Researcher: The target is a glycosyltransferase family A protein from Staphylococcus.

Target sequence: MNKKYEVTVIIPVYNAEEYIINTLNSVENQNFNKNVEVLIINDGSKDNSINIIKSFISNSSNGYIDYKLYDDGINKGQGARRNFGIEIAKGESILFLDSDDYLVENALKIAYWRLMAVPDNSFAIFEWAYYYPETGETKYINKEQYNKKKCIV

Starting minibinder: MLTKEEYKEKLEEQKEEVREINNKELDEMKDDAKDDDVVIFGLPFELPGKKKINVIKIVPIKELIDNREKLDEVLDDMAEKALDIAFN

Here is the predicted structure of the unmutated complex.
Amino acid sequence: MNKKYEVTVIIPVYNAEEYIINTLNSVENQNFNKNVEVLIINDGSKDNSINIIKSFISNSSNGYIDYKLYDDGINKGQGARRNFGIEIAKGESILFLDSDDYLVENALKIAYWRLMAVPDNSFAIFEWAYYYPETGETKYINKEQYNKKKCIV
Amino acid sequence: MLTKEEYKEKLEEQKEEVREINNKELDEMKDDAKDDDVVIFGLPFELPGKKKINVIKIVPIKELIDNREKLDEVLDDMAEKALDIAFN
């Protein structure tokens, strides 16, 4: 059967050898149990980033996540790489993750459900949740306040 | 559709309210926050004719408690990224 992806994670990469393994491990360790496409888009890195990424992909074992590396060897800027990622993404939704950031436990699940709750044609509206790894608790924003912003018309 | 400048204005209007609510929550947490506790910020939007997109940032709660100006930096960075994605 062909996979259907709920999320495409786009990770633009430029000279991220110090950070990228932690970023990729944080994605690998997500307990989301939905199909994820990860687009790792190199922007002409000159350091060891590409070799680290290739080794990571060879050793990845999460059956829900497909990692794809794109490398044309050219530096075009992070915005151009984000736009390329959007163009080729196959997921229902897109999440951008910087190559020096990481996903805490359940972050992907939280981000996905919040995004799917946003009405169609919504303007960009800041939202947030507090996550407490020790207990696994998530505290969402005040629903009254979120609804107030959503209902401004 | 909103222009880039109109989007920027709407995002700026939100920041004060976001700051006020978060600072209240951070004040309630300040003595109990653990090193690994985080805020997950999202800035979801929809491109014309395209999929739903979320710009996210994950920030340790203690960093925000220790430096409240960090919240503004995070919100500014997320807004700039979203505008770049939407209009470039």

Modeller: Every structure and binding outcome here is computed, not measured.

Researcher: What does Leu11→Phe + Ile40→Phe do to the starting binder?

Modeller: It is predicted to diminish binding, so the start remains the parent. Both rings keep the old contacts, adding target Phe123 and Ile110 respectively, but binder Lys34 loses its salt bridge to target Glu134. The extra bulk may unsettle the fit elsewhere.

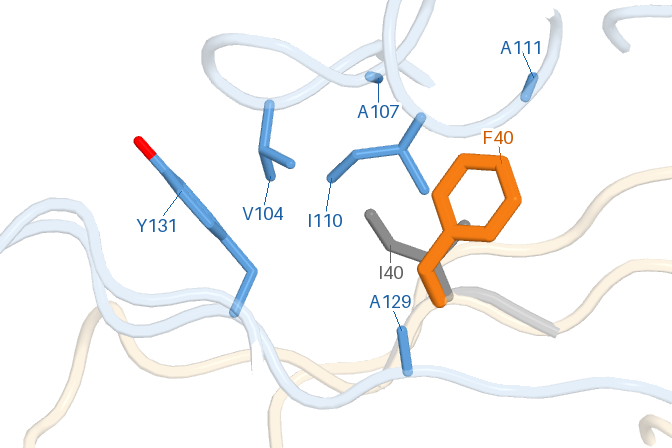
Ile40→Phe near target Ala107 and Ile110, with the old side chain gray, the new one orange and target residues blue. Each close-up shows one of several predicted models, with close polar atoms joined by dashes; the text counts only contacts that most of the models share.

Researcher: And Phe41→Leu + Asn54→Phe?

Modeller: Predicted binding is essentially unchanged, and the parent stays. Binder position 41 still meets target Trp128, while 54 keeps its backbone hydrogen bonds to target Ile94 and Phe96 and adds contact with Ala111. Both seem tolerant.

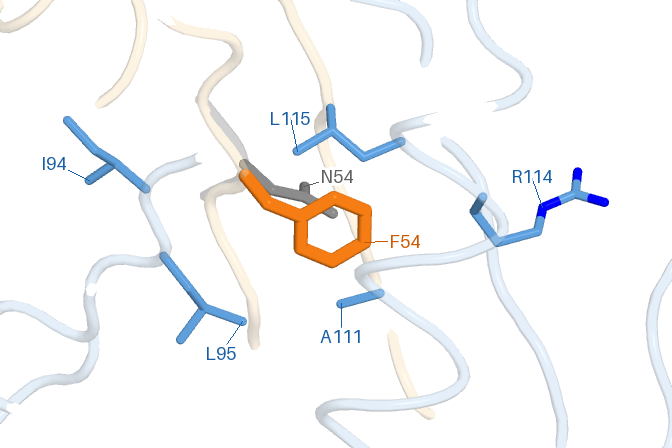
Asn54→Phe beside target Ile94, Ala111 and Leu115.

Researcher: What about Glu17→Thr + Lys52→Gln + Lys57→Leu + Leu75→Trp?

Modeller: This step is predicted to diminish binding and is dropped. Binder Lys52 and Lys57 form salt bridges with target Asp120 and Asp101. Both vanish, as does position 52's backbone bond to target Ile94. These losses are plausible causes, though no replacement is isolated.

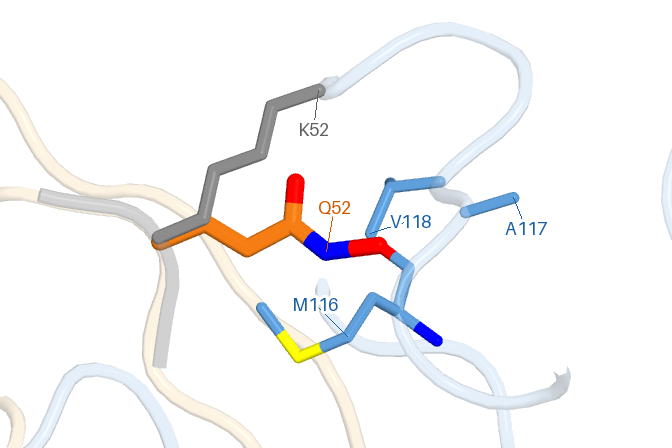
Lys52→Gln near target Met116, Ala117 and Val118, with the old binder overlaid on the new pose.

Researcher: How does Asn22→Leu + Asp36→Ser fare?

Modeller: Modelled binding holds level, so neither is kept. Binder Leu22 cannot make asparagine's hydrogen bonds to target Trp128 and Tyr130, but binder Glu25 takes them over, perhaps compensating. Position 36 still rests against target Pro133.

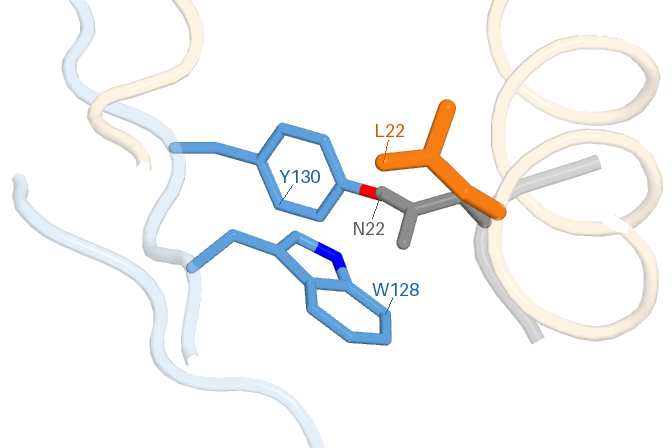
Asn22→Leu beside target Trp128 and Tyr130.

Researcher: And Lys10→Ile + Arg19→Lys + Val38→Ile + Ile61→Leu?

Modeller: The set is predicted to diminish binding sharply, and the parent stands. Binder position 10 leaves target Phe123, 19 has no lasting contact either way, and 38 and 61 keep their partners. Such modest changes do not explain so large a drop.

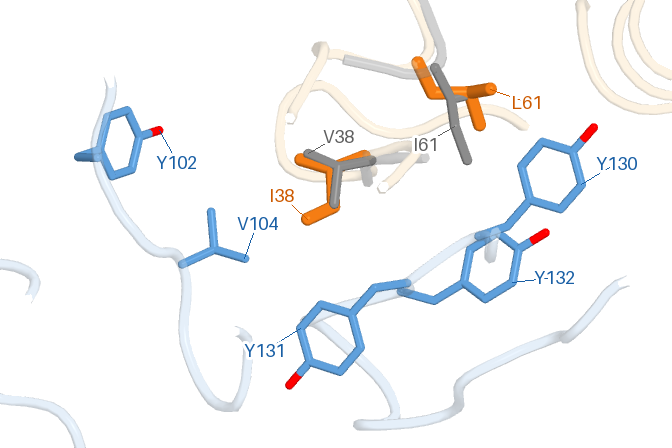
Val38→Ile + Ile61→Leu near target Val104, Tyr130 and Tyr131.

Researcher: What comes of Asp37→Glu + Pro44→Ser?

Modeller: Binding is predicted to diminish, so both are discarded. Binder position 37 stays against target Tyr132. Serine gains a backbone bond to target Ile125 but gives up proline's contacts with target Leu115, Val118 and Glu127, suggesting that this patch favors nonpolar cover.

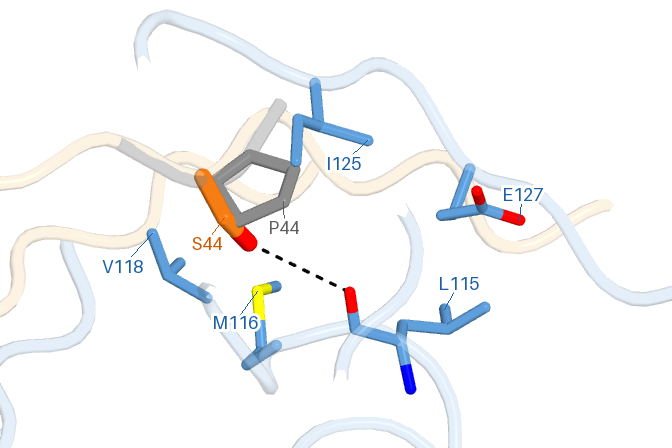
Pro44→Ser among target Leu115, Val118, Ile125 and Glu127.

Researcher: And Leu2→Phe + Glu17→Thr + Ile40→Val + Ile85→Val?

Modeller: Little changes in predicted binding, and the parent remains. The replacements mostly trade target partners: position 17 moves from Gln145 to Tyr146, 40 from Ala107 to Ile110, and 85 from Arg82 to Ile86. Position 2 lets go of target Phe123.

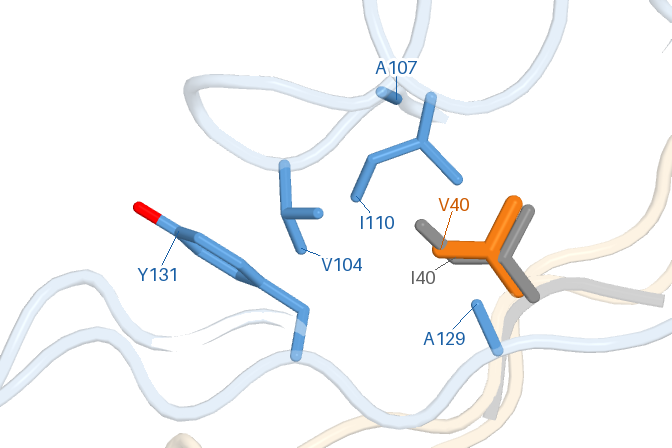
Ile40→Val near target Ala107, Ile110 and Ala129.

Researcher: What does Val38→Lys + Ile58→Val do?

Modeller: It is predicted to diminish binding and is set aside. Binder Lys38 keeps its backbone bond to target Tyr131 but brings charge near target Val104. The shorter Val58 trades target Leu103 and Val104 for Tyr102. A poorer hydrophobic fit may be responsible.

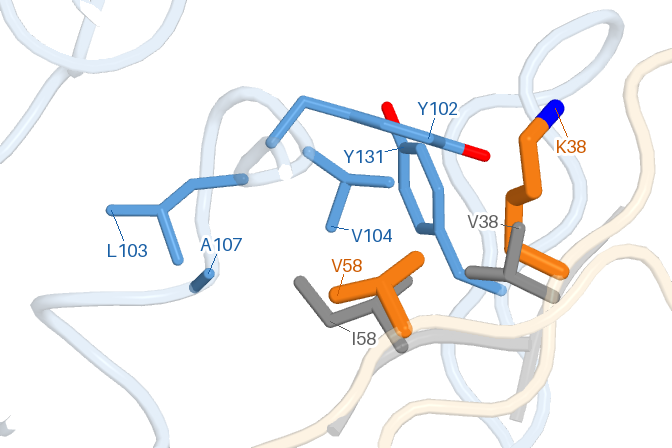
Val38→Lys + Ile58→Val around target Tyr102, Leu103 and Val104.

Researcher: How about Asn22→Ile + Asn54→Val?

Modeller: Expected binding is about the same, leaving the parent in place. Binder Glu25 again inherits position 22's hydrogen bonds. Valine, well suited to a strand, preserves the backbone pairing at 54 and adds contact with target Leu95.

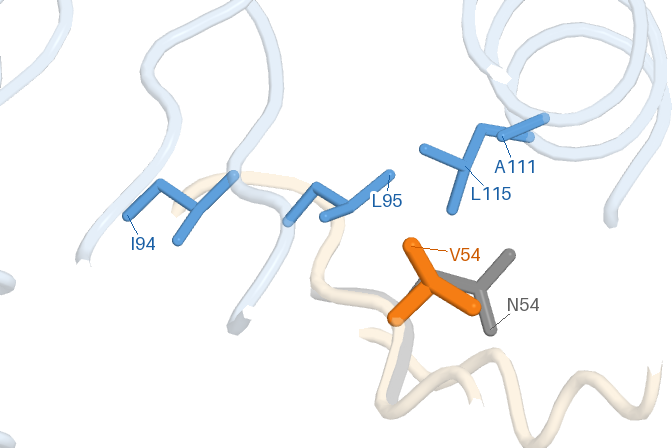
Asn54→Val beside target Ile94, Leu95 and Leu115.

Researcher: And Asn22→Arg + Lys34→Arg + Val38→Leu + Lys52→Leu?

Modeller: Together they are predicted to diminish binding greatly, so none is kept. Binder positions 22, 34 and 38 retain most contacts. Leu52 keeps its backbone pairing but loses the salt bridge to target Asp120 and the hydrogen bond to target Val118. Suspicion again falls on removing Lys52, though enlarging Val38 may contribute.

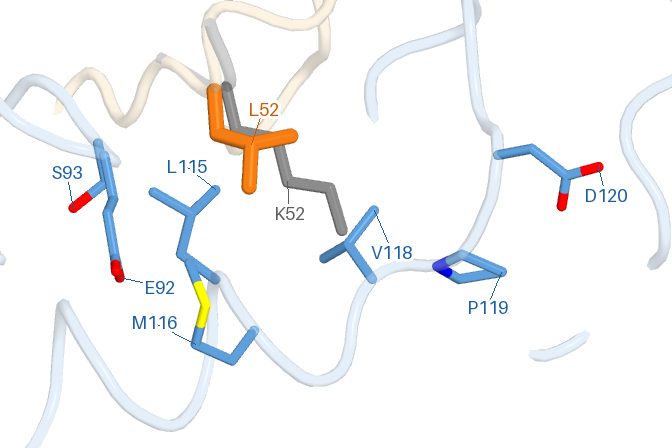
Lys52→Leu near target Ser93, Leu115, Val118 and Asp120.

Researcher: What about Gly42→Leu + Pro44→Leu?

Modeller: This pair is predicted to boost binding and becomes the parent. Glycine offers only a backbone bond to target Glu127; Leu42 keeps it and reaches target Ala111 and Arg114. Leu44 retains proline's contacts, adds target Arg114 and, having the backbone NH that proline lacks, bonds to target Ile125. Serine makes that bond too, so fuller nonpolar packing is the likelier benefit, although neither leucine can be credited alone.

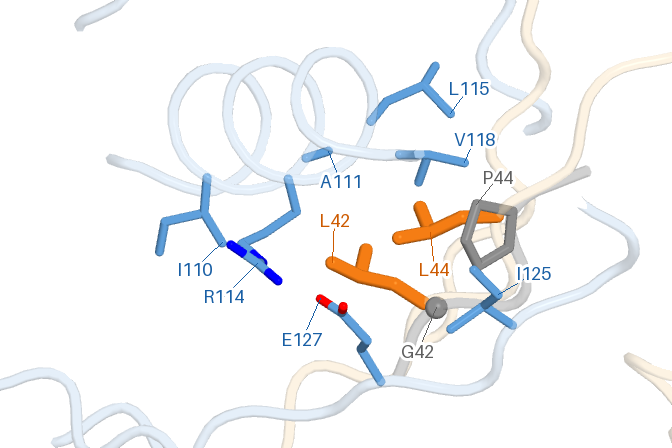
Gly42→Leu + Pro44→Leu against target Ala111, Arg114, Leu115 and Ile125.

Researcher: On that parent, what does Glu46→Leu + Ile58→Val do?

Modeller: It leaves predicted binding about level and is not adopted. Leu46 removes a negative charge near target Asp120 and swaps a hydrogen bond to target Asn121 for backbone pairing with Phe123. Val58 loses target Val104, so the effects may cancel, or both may be small.

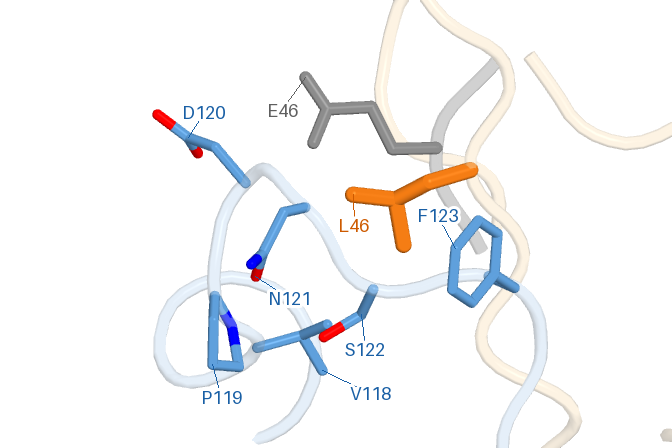
Glu46→Leu near target Val118, Asp120 and Phe123.

Researcher: And Asn22→Val + Glu25→Asp + Glu46→Leu + Met78→Gln?

Modeller: The combination is predicted to boost binding, and all four join the parent. Val22 stays on target Trp128, while Asp25 takes over the hydrogen bond to target Tyr130 and forgoes a salt bridge to Lys139. Leu46 again removes the charge near target Asp120 and pairs with Phe123. Gln78 only grazes target Phe126, where methionine sits snugly. Binder Ile56 also gains a backbone bond to target Phe96. Less repulsion and more pairing may help, but individual contributions are unresolved.

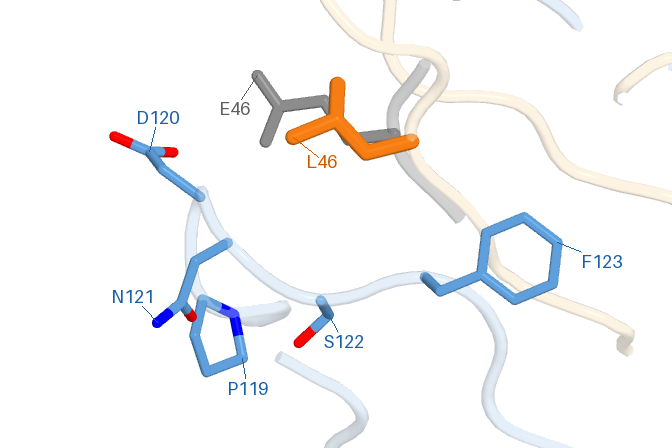
Glu46→Leu beside target Asp120, Asn121 and Phe123.

Researcher: How does Leu2→Tyr + Val39→Asp + Ile58→Val + Asp84→Ser fare?

Modeller: Binding is predicted to diminish steeply, so the parent holds. The pose shifts, and binder position 39 exchanges its packing against target Trp128 and Tyr130 for hydrogen bonds to Tyr102 and Tyr131. A carboxylate probably suits that aromatic surface poorly. However, Val58 also loses target Leu103, Tyr2 gains target Phe123, and position 84 loses its faint contacts.

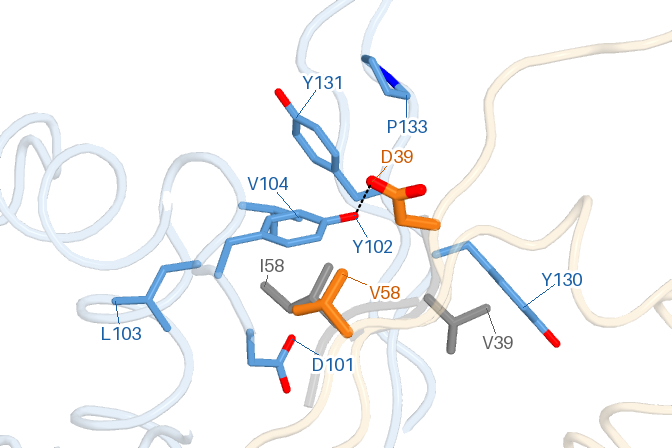
Val39→Asp + Ile58→Val near target Tyr102, Leu103, Tyr130 and Tyr131.

Researcher: And Lys24→Glu + Val38→Tyr?

Modeller: That step is predicted to diminish binding and is dropped. Binder position 24 makes no stable target contact in either form. Tyr38 keeps the backbone bond to target Tyr131 but shifts its packing from that residue to Val104, while binder Ile58 loses target Tyr102. Every larger residue tried at 38 accompanies a decline, suggesting limited room, though none is tried alone.

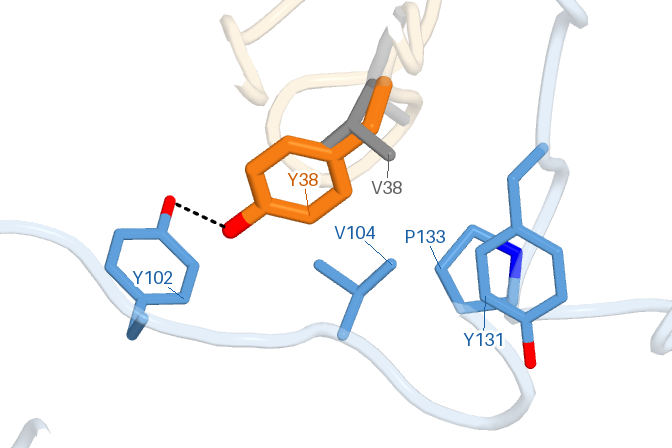
Val38→Tyr among target Tyr102, Val104 and Tyr131.

Researcher: Which design is best overall?

Modeller: The one carrying Asn22→Val + Glu25→Asp + Gly42→Leu + Pro44→Leu + Glu46→Leu + Met78→Gln. Together these are predicted to boost binding greatly over the start, with a confidently modelled interface.

Final sequence: MLTKEEYKEKLEEQKEEVREIVNKDLDEMKDDAKDDDVVIFLLLFLLPGKKKINVIKIVPIKELIDNREKLDEVLDDQAEKALDIAFN

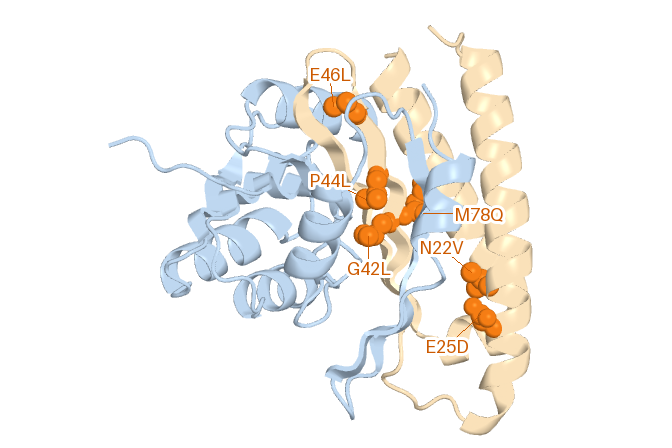
The final complex, with the target pale blue, the binder pale orange and side chains that differ from the start as orange spheres.

Researcher: What does this target want from a binder?

Modeller: The predictions favor two binder strands pairing with the target's backbone: positions 38 to 46 along target Phe123 to Tyr131, and 52 to 56 along target Ile94 to Phe96. On the first, they favor compact valines at 38 and 39 and leucines at 42 and 44, covering the target helix around Ala111 to Leu115. On the second, they favor lysines at 52 and 57, facing target Asp120 and Asp101, and isoleucine at 58.

The binder's first helix adds nonpolar Val18, Ile21 and Val22 against target Trp128, with Asp25 bonding to target Tyr130. Binder positions 22, 41 and 54 appear tolerant, and leucine at 46 features in a predicted gain only in combination.

Since replacements always come in groups, the cautions are inferences: avoid enlarging binder Val38, putting charge at 39, making 44 small and polar, or removing Lys52.